The target is a FadR/GntR family transcriptional regulator from Burkholderiales.

Target sequence: MAFPRLHTPPTLTDTVAKQLLAEIDAGRVLPGEKLPTETRLAEQFGVSRTVIREAVSRLRQDGIVEARQGSGVFVTGQGGERALRIDAAELS

Starting antibody Fv, numbered sequentially along each chain: VH: DVKLQESGGGSVKLGGSLKLSCVVSGFSISDEHMSWVRQTPEKRLELVAVIYADDGKSYYPDNVKGRFTISRDNAENTLYLQMSSLKSEDTALYYCARLLFLFQTFDYWGQGTSVTVSS VL: DIQLTQSPASLAVSLGQRATISCRASQSLEYDGEYDLHWYQHKPGQPPKLLIKYADELLSGVPARFSGSGSGTDFTLNIHPVEEEDTATYYCQHFRKYQATFGGGTKLEIK

Computed backbone of the complex, before any changes:
Amino acid sequence: MAFPRLHTPPTLTDTVAKQLLAEIDAGRVLPGEKLPTETRLAEQFGVSRTVIREAVSRLRQDGIVEARQGSGVFVTGQGGERALRIDAAELS
Amino acid sequence: DVKLQESGGGSVKLGGSLKLSCVVSGFSISDEHMSWVRQTPEKRLELVAVIYADDGKSYYPDNVKGRFTISRDNAENTLYLQMSSLKSEDTALYYCARLLFLFQTFDYWGQGTSVTVSS
Amino acid sequence: DIQLTQSPASLAVSLGQRATISCRASQSLEYDGEYDLHWYQHKPGQPPKLLIKYADELLSGVPARFSGSGSGTDFTLNIHPVEEEDTATYYCQHFRKYQATFGGGTKLEIK
């Protein structure tokens, strides 16, 4: 009996989270700027609002974005700033 | 600092071909959504091509589809627009521009290169 | 298709006065509580410059004398006080998926 090959393709949530992170890391959304709404993102990515909500939740859990009640979801500097601070400390 | 510089414009006869270039500095076009926007003699602005960073797919409005091809050379950080089967309505000033996909706006533009299509 | 109609086609304004530029959409631009209407300045001999996104959000580095307002189908760009350097053509813009629509432009001259 041969063991099955284990291969897990990326989920839609994984793909959207990666793409949102790429937009942020490239500086196309700056720290302090607001993301488009979940409904807007769902339309732009061609996925359900549930997929967007899960992807944004992952970025929030990682400190990449934060929700501001009544105002939306905003990019923090924590991910990029944290990486820069770690690199500078290591070099010095 | 960001700079986009178009070139390759000129006069061309109906049915002719022309290739426009846009050399970019200040960011890597391989990581960006890039576009060509033209300004007609009537001063109207029209999107004519987009190439997306994520999947590398290209999109065109119907009036240029099949005649225009957007491409890029990541090593030279240069965006191209290959135009063929040119018509009088293609006479315009052609800009390259970066598309901010999430905001659906164009934030960096070049100075433009002029294309005149004559009989 | 969404059409954007700008008015007036041109205007002349004295230094220090208010310039008001209108953009009307053929259907509402409201989407999930936002208005997908953006403003550009195109000065002679320079590339176009994005001034305002989502009807009223000024980009960093844009002078406070520029402001945007409006809702639904009717949007306005205001410049007050108008300065000599504001001589330009102003465009409104909408983009949804792969369709970019620009208004016909409004040429502002300083008199």
């Amino acid at each position: 009996m041969a063991f099955p090959r284990l291969h897990t393709p990326p989920t839609l949530t994984d793909t959207v989270a990666k793409q949102l992170l790429a937009e942020i890391d490239a500086g196309r959304v700056l720290p302090g700027e607001k993301l488009p709404t979940e409904t807007r993102l769902a339309e732009q990515f061609g996925v359900s609002r549930t997929v967007i909500r899960e992807a944004v939740s992952r970025l929030r859990q990682d400190g990449i974005v934060e929700a501001r009640q009544g105002s939306g979801v905003f990019v923090t500097g924590q991910g990029g700033e944290r990486a820069l601070r770690i690199d500078a400390a290591e070099l010095s | 600092d960001v700079k986009l510089q178009e070139s390759g414009g000129g006069s061309v006869k109906l049915g002719g071909s022309l290739k426009l270039s846009c050399v970019v500095s200040g960011f890597s076009i391989s990581d960006e959504h890039m576009s060509w926007v033209r300004q007609t003699p009537e001063k109207r602005l029209e999107l004519v091509a987009v190439i997306y960073a994520d999947d590398g797919k290209s999109y065109y409005p119907d009036n240029v589809k099949g005649r225009f091809t957007i491409s890029r050379d990541n090593a030279e950080n240069t965006l191209y627009l290959q135009m063929s089967s040119l018509k009088s309505e293609d006479t315009a000033l052609y800009y390259c521009a970066r598309l901010l996909f999430l905001f659906q706006t164009f934030d960096y533009w070049g100075q433009g290169t002029s294309v005149t299509v004559s009989s | 298709d969404i059409q954007l109609t700008q008015s007036p086609a041109s205007l002349a304004v004295s230094l220090g006065q208010r310039a008001t530029i209108s953009c009307r959409a053929s259907q509402s631009l409201e989407y999930d509580g936002e208005y997908d209407l953006h403003w550009y300045q195109h000065k002679p001999g320079q590339p176009p410059k994005l001034l305002i996104k989502y009807a009223d959000e000024l980009l960093s580095g844009v002078p406070a004398r520029f402001s945007g307002s409006g809702s639904g189908t009717d949007f306005t760009l205001n410049i007050h006080p108008v300065e000599e350097e504001d001589t330009a053509t102003y465009y409104c813009q909408h983009f949804r998926k792969y369709q970019a629509t620009f208004g016909g432009g409004t040429k502002l001259e300083i008199k």

All structures and outcomes here are computed rather than measured, with binding changes judged by how a structure predictor scores each interface.

## Mutant 1

Q: VH Glu32 forms a salt bridge with target Arg28, VH Phe101 rests on target Gln44 and Phe45, and VL Tyr31 touches target Thr39, Arg40 and Glu43. How do VH Glu32Ile, VH Phe101His and VL Tyr31Asp fare together?

A: The mutant is inferior by the score, so the starting design remains the incumbent. No reliable pose emerges. Losing a charge pair and two large rings probably costs too much.

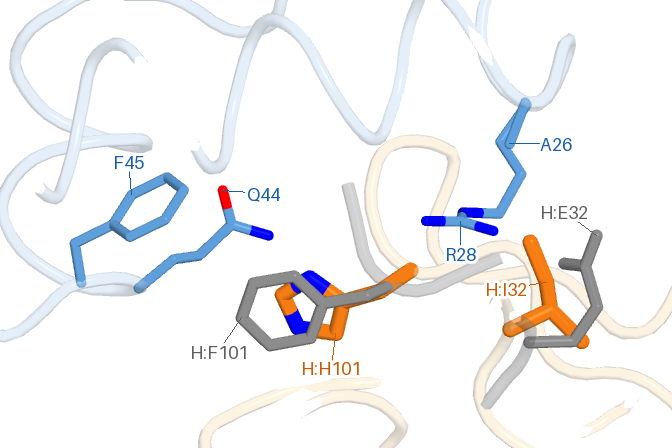
VH Phe101His and Glu32Ile, overlaid on the earlier pose near target Arg28, Gln44 and Phe45, with old side chains gray, new ones orange and target residues blue. The close-ups each come from a single predicted structure, whose polar contacts are dashed; a bond that most other predictions lack is treated as absent in the text.

## Mutant 2

Q: VH Leu102 nestles against target Leu20, Glu23, Pro36 and Phe45. What follows from VH Leu102Tyr, with VH Phe101Met and VL Tyr31Ala replacing those same two rings?

A: By the score, this is inferior to the incumbent. Its placement is uncertain. Tyrosine may crowd the leucine's site, though any of the mutations could be responsible.

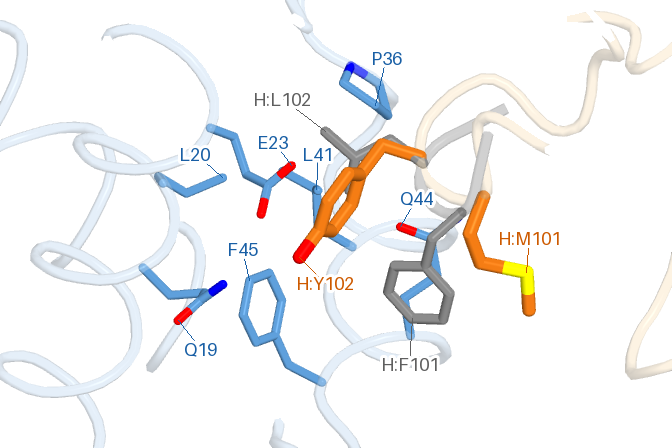
VH Leu102Tyr and Phe101Met near target Leu20, Pro36 and Phe45.

## Mutant 3

Q: VH Phe103 lies against target Val29. What does VH Phe103Gln do?

A: It is far superior by the score and becomes the incumbent. The glutamine hydrogen-bonds to the backbone of target Arg28, while VH Leu102 takes over the Val29 contact. An amide probably suits this loop because it can satisfy a backbone polar group, which phenylalanine cannot.

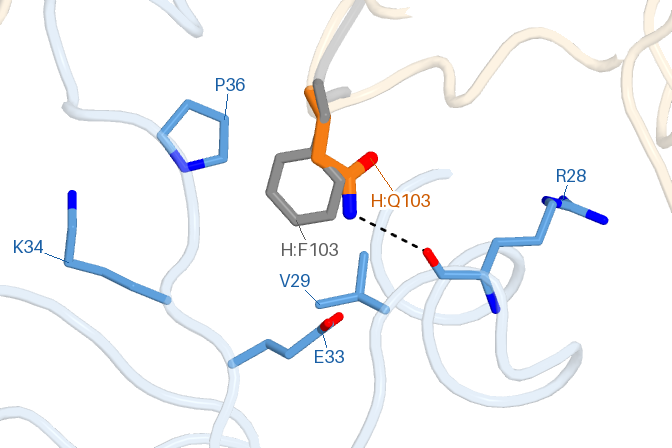
VH Phe103Gln near target Arg28, Val29 and Glu33.

## Mutant 4

Q: VL Glu57, Leu59 and Gln99 have no lasting target contacts. What comes of VL Glu57Gln, Leu59Arg and Gln99Val?

A: The result is far inferior by the score, and the incumbent stays. VL Arg59 pairs with target Glu33 and VL Gln57 meets target Lys34, but the pose shifts. VH Asp31 and His33 lose their hydrogen bonds at target Arg28 and Glu23, which likely outweighs the gains.

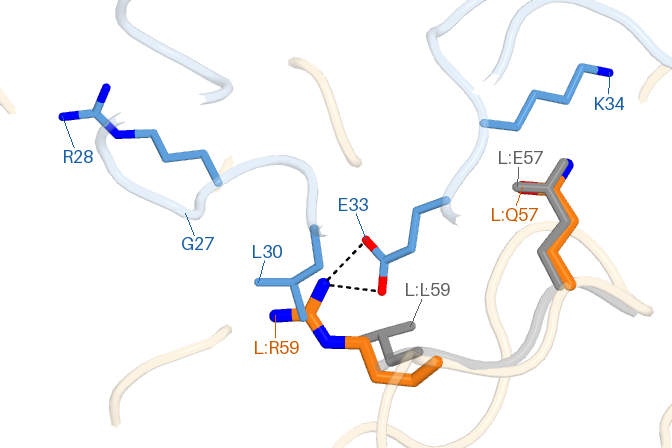
VL Leu59Arg and Glu57Gln near target Glu33 and Lys34, with the old binder overlaid on the new pose.

## Mutant 5

Q: VH Phe101 now contacts target Glu23, Gln44 and Phe45, and VL Arg96 pairs with target Glu43. How do VH Phe101Gln and VL Arg96Asp compare?

A: The incumbent holds, as the pair is far inferior by the score. VH Gln101 only grazes target Glu23 and Gln44, and VL Asp96 puts negative charge beside Glu43. Lost packing and repulsion plausibly both contribute.

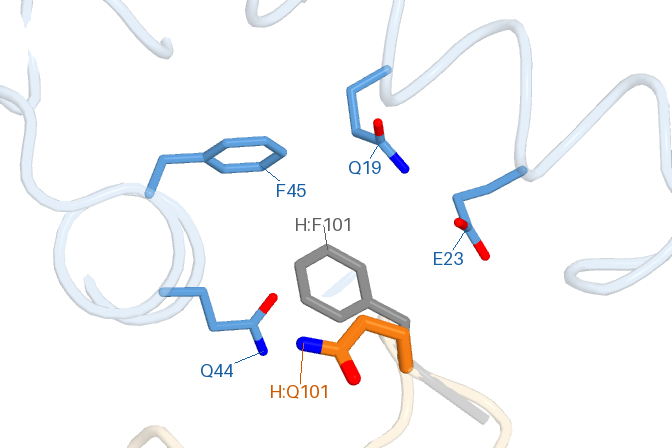
VH Phe101Gln near target Glu23, Gln44 and Phe45.

## Mutant 6

Q: VH Asp54 bonds with target Gln19 and Arg28 and sits near Glu23. VH Leu102 occupies a largely hydrophobic patch, and VL Glu57 has no steady partner. What about VH Asp54Gly, VH Leu102Ile and VL Glu57Gln?

A: Superior by the score, this mutant becomes the incumbent. VH Gly54 has no lasting contact, and VL Gln57 brushes target Lys34. VH Ile102 keeps the leucine's packing, both it and VH Gln103 gain backbone hydrogen bonds to target Arg40, and Gln103 also bonds to target Glu33. These bonds or reduced repulsion near Glu23 may help, but no mutation is isolated.

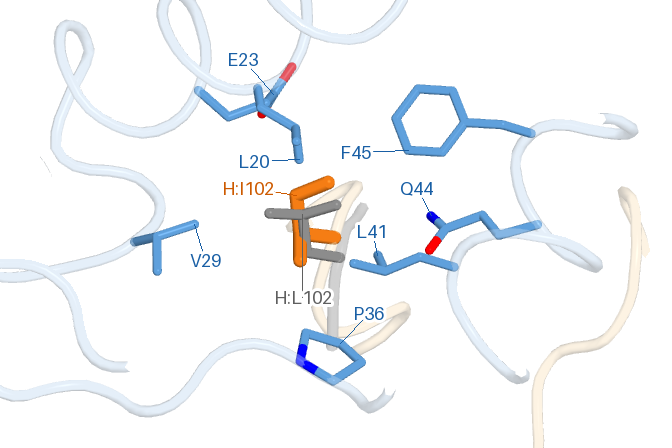
VH Leu102Ile near target Leu20, Val29, Pro36 and Phe45.

## Mutant 7

Q: VH Phe101 still touches target Glu23, Gln44 and Phe45. What does VH Phe101Gln do alone?

A: By the score it is far inferior, and it is dropped. The glutamine retains only the Phe45 contact, the pose moves, and VH Asp31, Glu32 and His33 lose bonds to target Arg28 and Glu23. The ring appears to brace the wider interface.

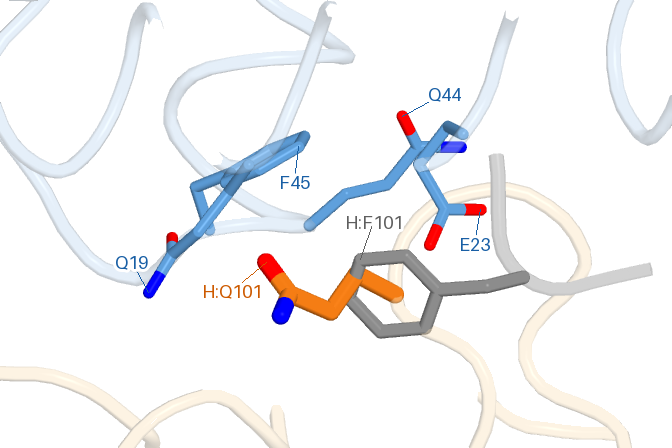
VH Phe101Gln near target Gln19, Glu23, Gln44 and Phe45.

## Mutant 8

Q: VL Tyr31 lies along target Thr39 and Arg40 and hydrogen-bonds to Thr37 and Glu43, while VL Asp32 bonds to target Thr39. How do VL Tyr31Trp and Asp32Gly fare?

A: They prove far inferior by the score, leaving the incumbent in place. The prediction finds no dependable pose. Losing the tyrosine hydroxyl and aspartate carboxylate may unseat this loop.

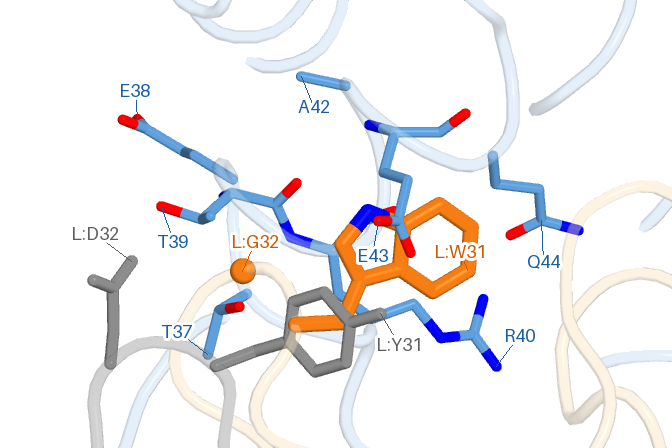
VL Tyr31Trp and Asp32Gly, overlaid on the earlier pose near target Thr37, Thr39 and Glu43.

## Mutant 9

Q: Neither VH Thr105 nor VL Phe95 steadily touches the target. What follows from VH Thr105Val and VL Phe95Ile?

A: The pair is superior by the score and is carried forward as the incumbent. Neither new residue makes a steady target contact, so any benefit is presumably indirect, perhaps through loop support.

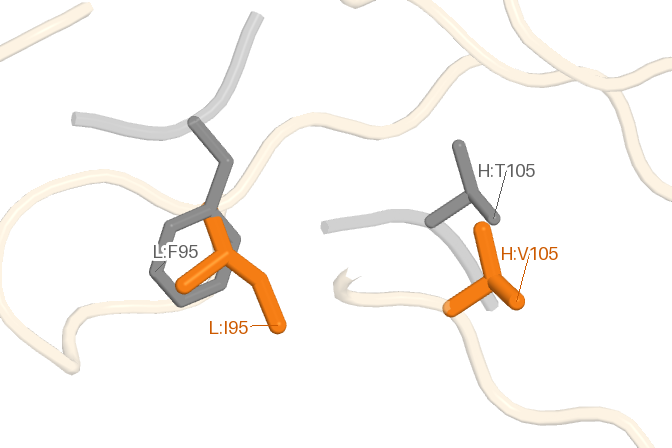
VH Thr105Val and VL Phe95Ile, with no target residue close enough to draw.

## Mutant 10

Q: VH Ser28 and Leu99 also lack stable target contacts. How do VH Ser28Gly and Leu99Val compare?

A: This mutant is far inferior by the score and is set aside. VH Val99 skims target Arg28, and VH Gly28 has no steady partner. The contacts do not explain the drop.

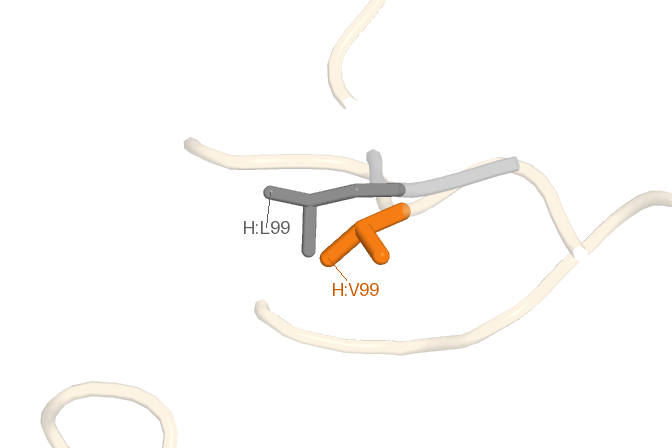
VH Leu99Val, with no target residue close enough to draw.

## Mutant 11

Q: VH Asp31 makes a backbone hydrogen bond to target Arg28, while VH Gly26 and Leu99 have no regular partners. What do VH Gly26Leu, Asp31Ser and Leu99Ser do?

A: The score rates them far inferior, so the incumbent stands. VH Ser31 keeps the bond, and VH Leu26 and Ser99 reach target Leu91 and Arg85, respectively. However, VH Phe101 and Ile102 lose contacts, suggesting a poor trade of central packing for the target's tail.

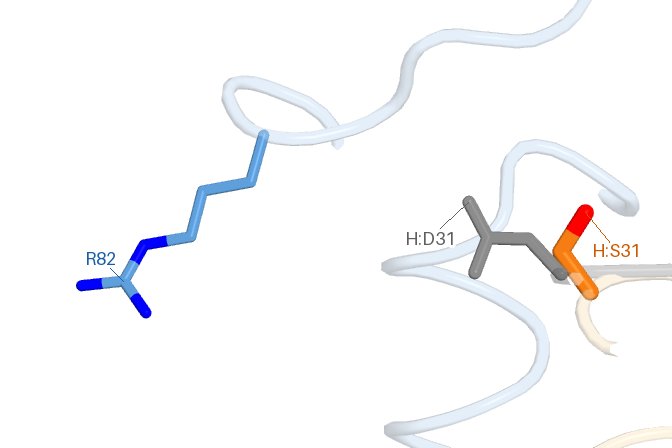
VH Asp31Ser near target Arg82.

## Mutant 12

Q: VL Tyr31 hydrogen-bonds to target Thr37 and Glu43, and VL Asp36 pairs with target Arg40. What comes of VL Tyr31Thr and Asp36Tyr?

A: Far inferior by the score, they leave the incumbent unchanged. VL Thr31 touches target Thr39 and Arg40 without those hydrogen bonds. VL Tyr36 leans on target Pro36 and Arg40 but has no charge. Packing alone seems a poor substitute here.

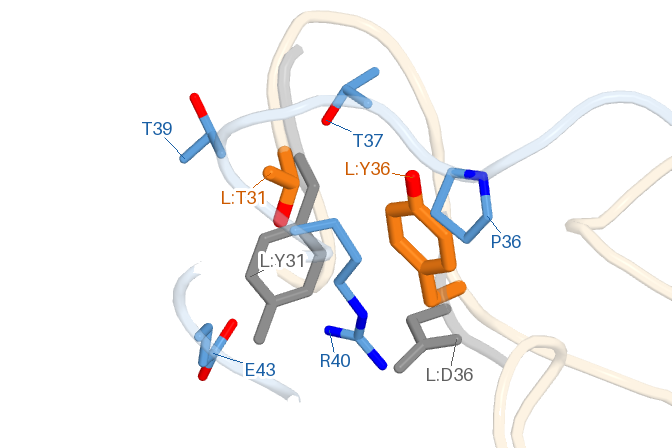
VL Tyr31Thr and Asp36Tyr near target Pro36, Arg40 and Glu43.

## Mutant 13

Q: VH Phe27 has no steady target contact, VH Phe101 covers target Glu23, Gln44 and Phe45, and VL Asp32 meets target Thr37 and Thr39. How do VH Phe27His, VH Phe101Thr and VL Asp32Gln fare?

A: The combination is far inferior by the score and is discarded. No trustworthy pose is found. Losing the Phe101 ring is a likely contributor, given mutant 7.

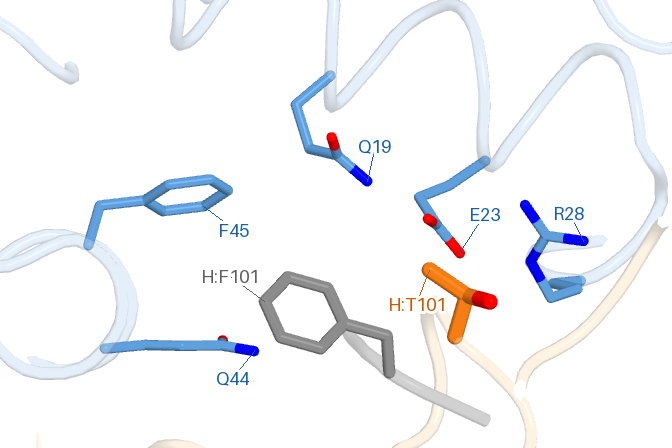
VH Phe101Thr, overlaid on the earlier pose near target Glu23, Gln44 and Phe45.

## Mutant 14

Q: VH Leu99 and Tyr108 lack lasting target contacts, while VL Asp32 bonds to target Thr39. What about VH Leu99Ile, VH Tyr108Phe and VL Asp32Arg?

A: The incumbent remains, with this mutant far inferior by the score. Its pose is unresolved. A long, positive arginine may fit the aspartate's site badly, though the VH mutations could also matter.

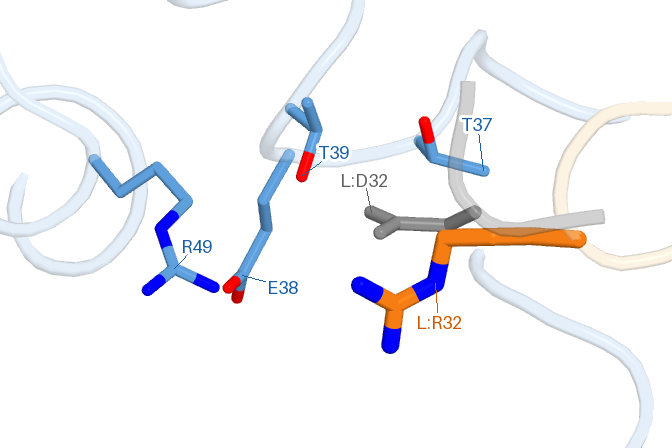
VL Asp32Arg near target Thr37, Thr39 and Arg49.

## Mutant 15

Q: VH Asp31 bonds through its backbone to target Arg28, and VH Ile102 contacts target Leu20, Glu23, Val29, Pro36 and Phe45. What do VH Asp31Glu and Ile102Met do?

A: By the score they are far inferior, and neither is kept. VH Glu31 preserves the bond. VH Met102 exchanges target Phe45 for Leu41, and VH Gln103 loses its bonds to target Glu33 and Arg40. The longer methionine may unsettle its neighbor.

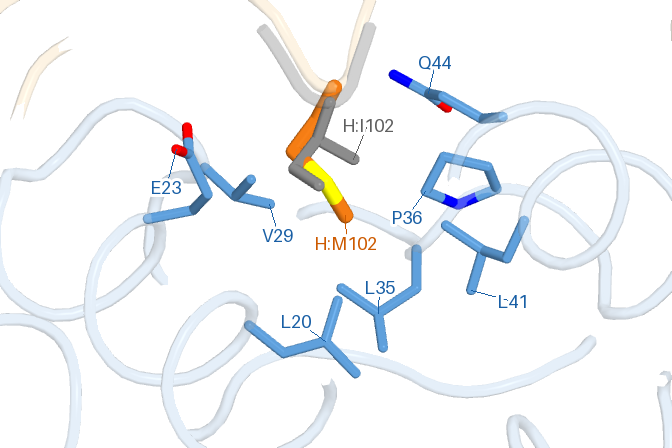
VH Ile102Met near target Leu20, Val29, Pro36 and Leu41.

## Mutant 16

Q: VH Ala53 grazes target Arg28, VH Phe101 rests on target Glu23, Gln44 and Phe45, and VH Gln104 lies against target Arg40 and Gln44. How do VH Ala53His, Phe101Leu and Gln104Ala compare?

A: They are far inferior by the score, and the incumbent stays. VH His53 and Ala104 make only glancing contacts, while VH Leu101 keeps just a backbone bond to target Gln44. The smaller residues at 101 and 104 probably leave this surface underfilled.

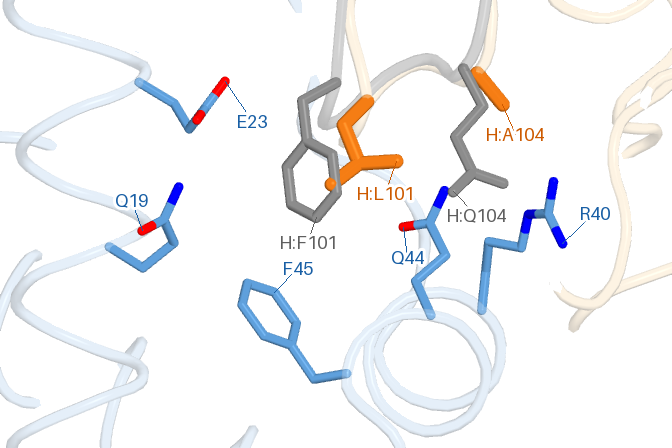
VH Phe101Leu and Gln104Ala near target Arg40, Gln44 and Phe45.

## What the target wants

Mutant 9 is the best design, far superior to the start by the score, with a confidently predicted interface. It carries VH Asp54Gly, Leu102Ile, Phe103Gln and Thr105Val, plus VL Glu57Gln and Phe95Ile.

Final sequence: VH: DVKLQESGGGSVKLGGSLKLSCVVSGFSISDEHMSWVRQTPEKRLELVAVIYAGDGKSYYPDNVKGRFTISRDNAENTLYLQMSSLKSEDTALYYCARLLFIQQVFDYWGQGTSVTVSS VL: DIQLTQSPASLAVSLGQRATISCRASQSLEYDGEYDLHWYQHKPGQPPKLLIKYADQLLSGVPARFSGSGSGTDFTLNIHPVEEEDTATYYCQHIRKYQATFGGGTKLEIK

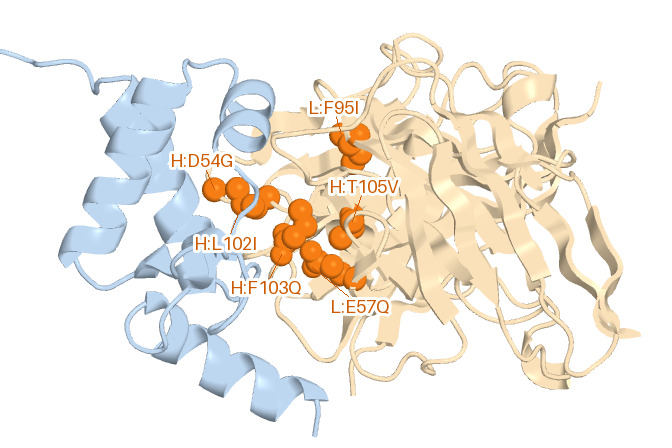
The final complex, with the target pale blue, the binder pale orange and the mutated side chains as orange spheres.

The predictions favor an interface centered on the third VH loop: phenylalanine at 101 against target Gln44 and Phe45, a branched hydrophobic residue at 102 among target Leu20, Val29 and Pro36, and glutamine at 103 bonding to the target's Arg28 backbone and Glu33. Single mutations support the choices at 101 and 103.

Around this center, the favored design matches polar groups. VH Asp31, Glu32 and His33 hold target Arg28, while VL Tyr31 and Asp32 bond to target Glu43 and Thr39. VL Glu34, Asp36, Lys53 and Arg96 pair with target Lys34, Arg40, Glu33 and Glu43, respectively.

The predictions argue against replacing VH Phe101 or gaining peripheral contacts at the center's expense. On evidence from combined mutations only, they also discourage altering VH Leu99, VL Tyr31 or VL Asp32, placing longer or bulkier residues at VH 102, and putting negative charge beside target Glu43.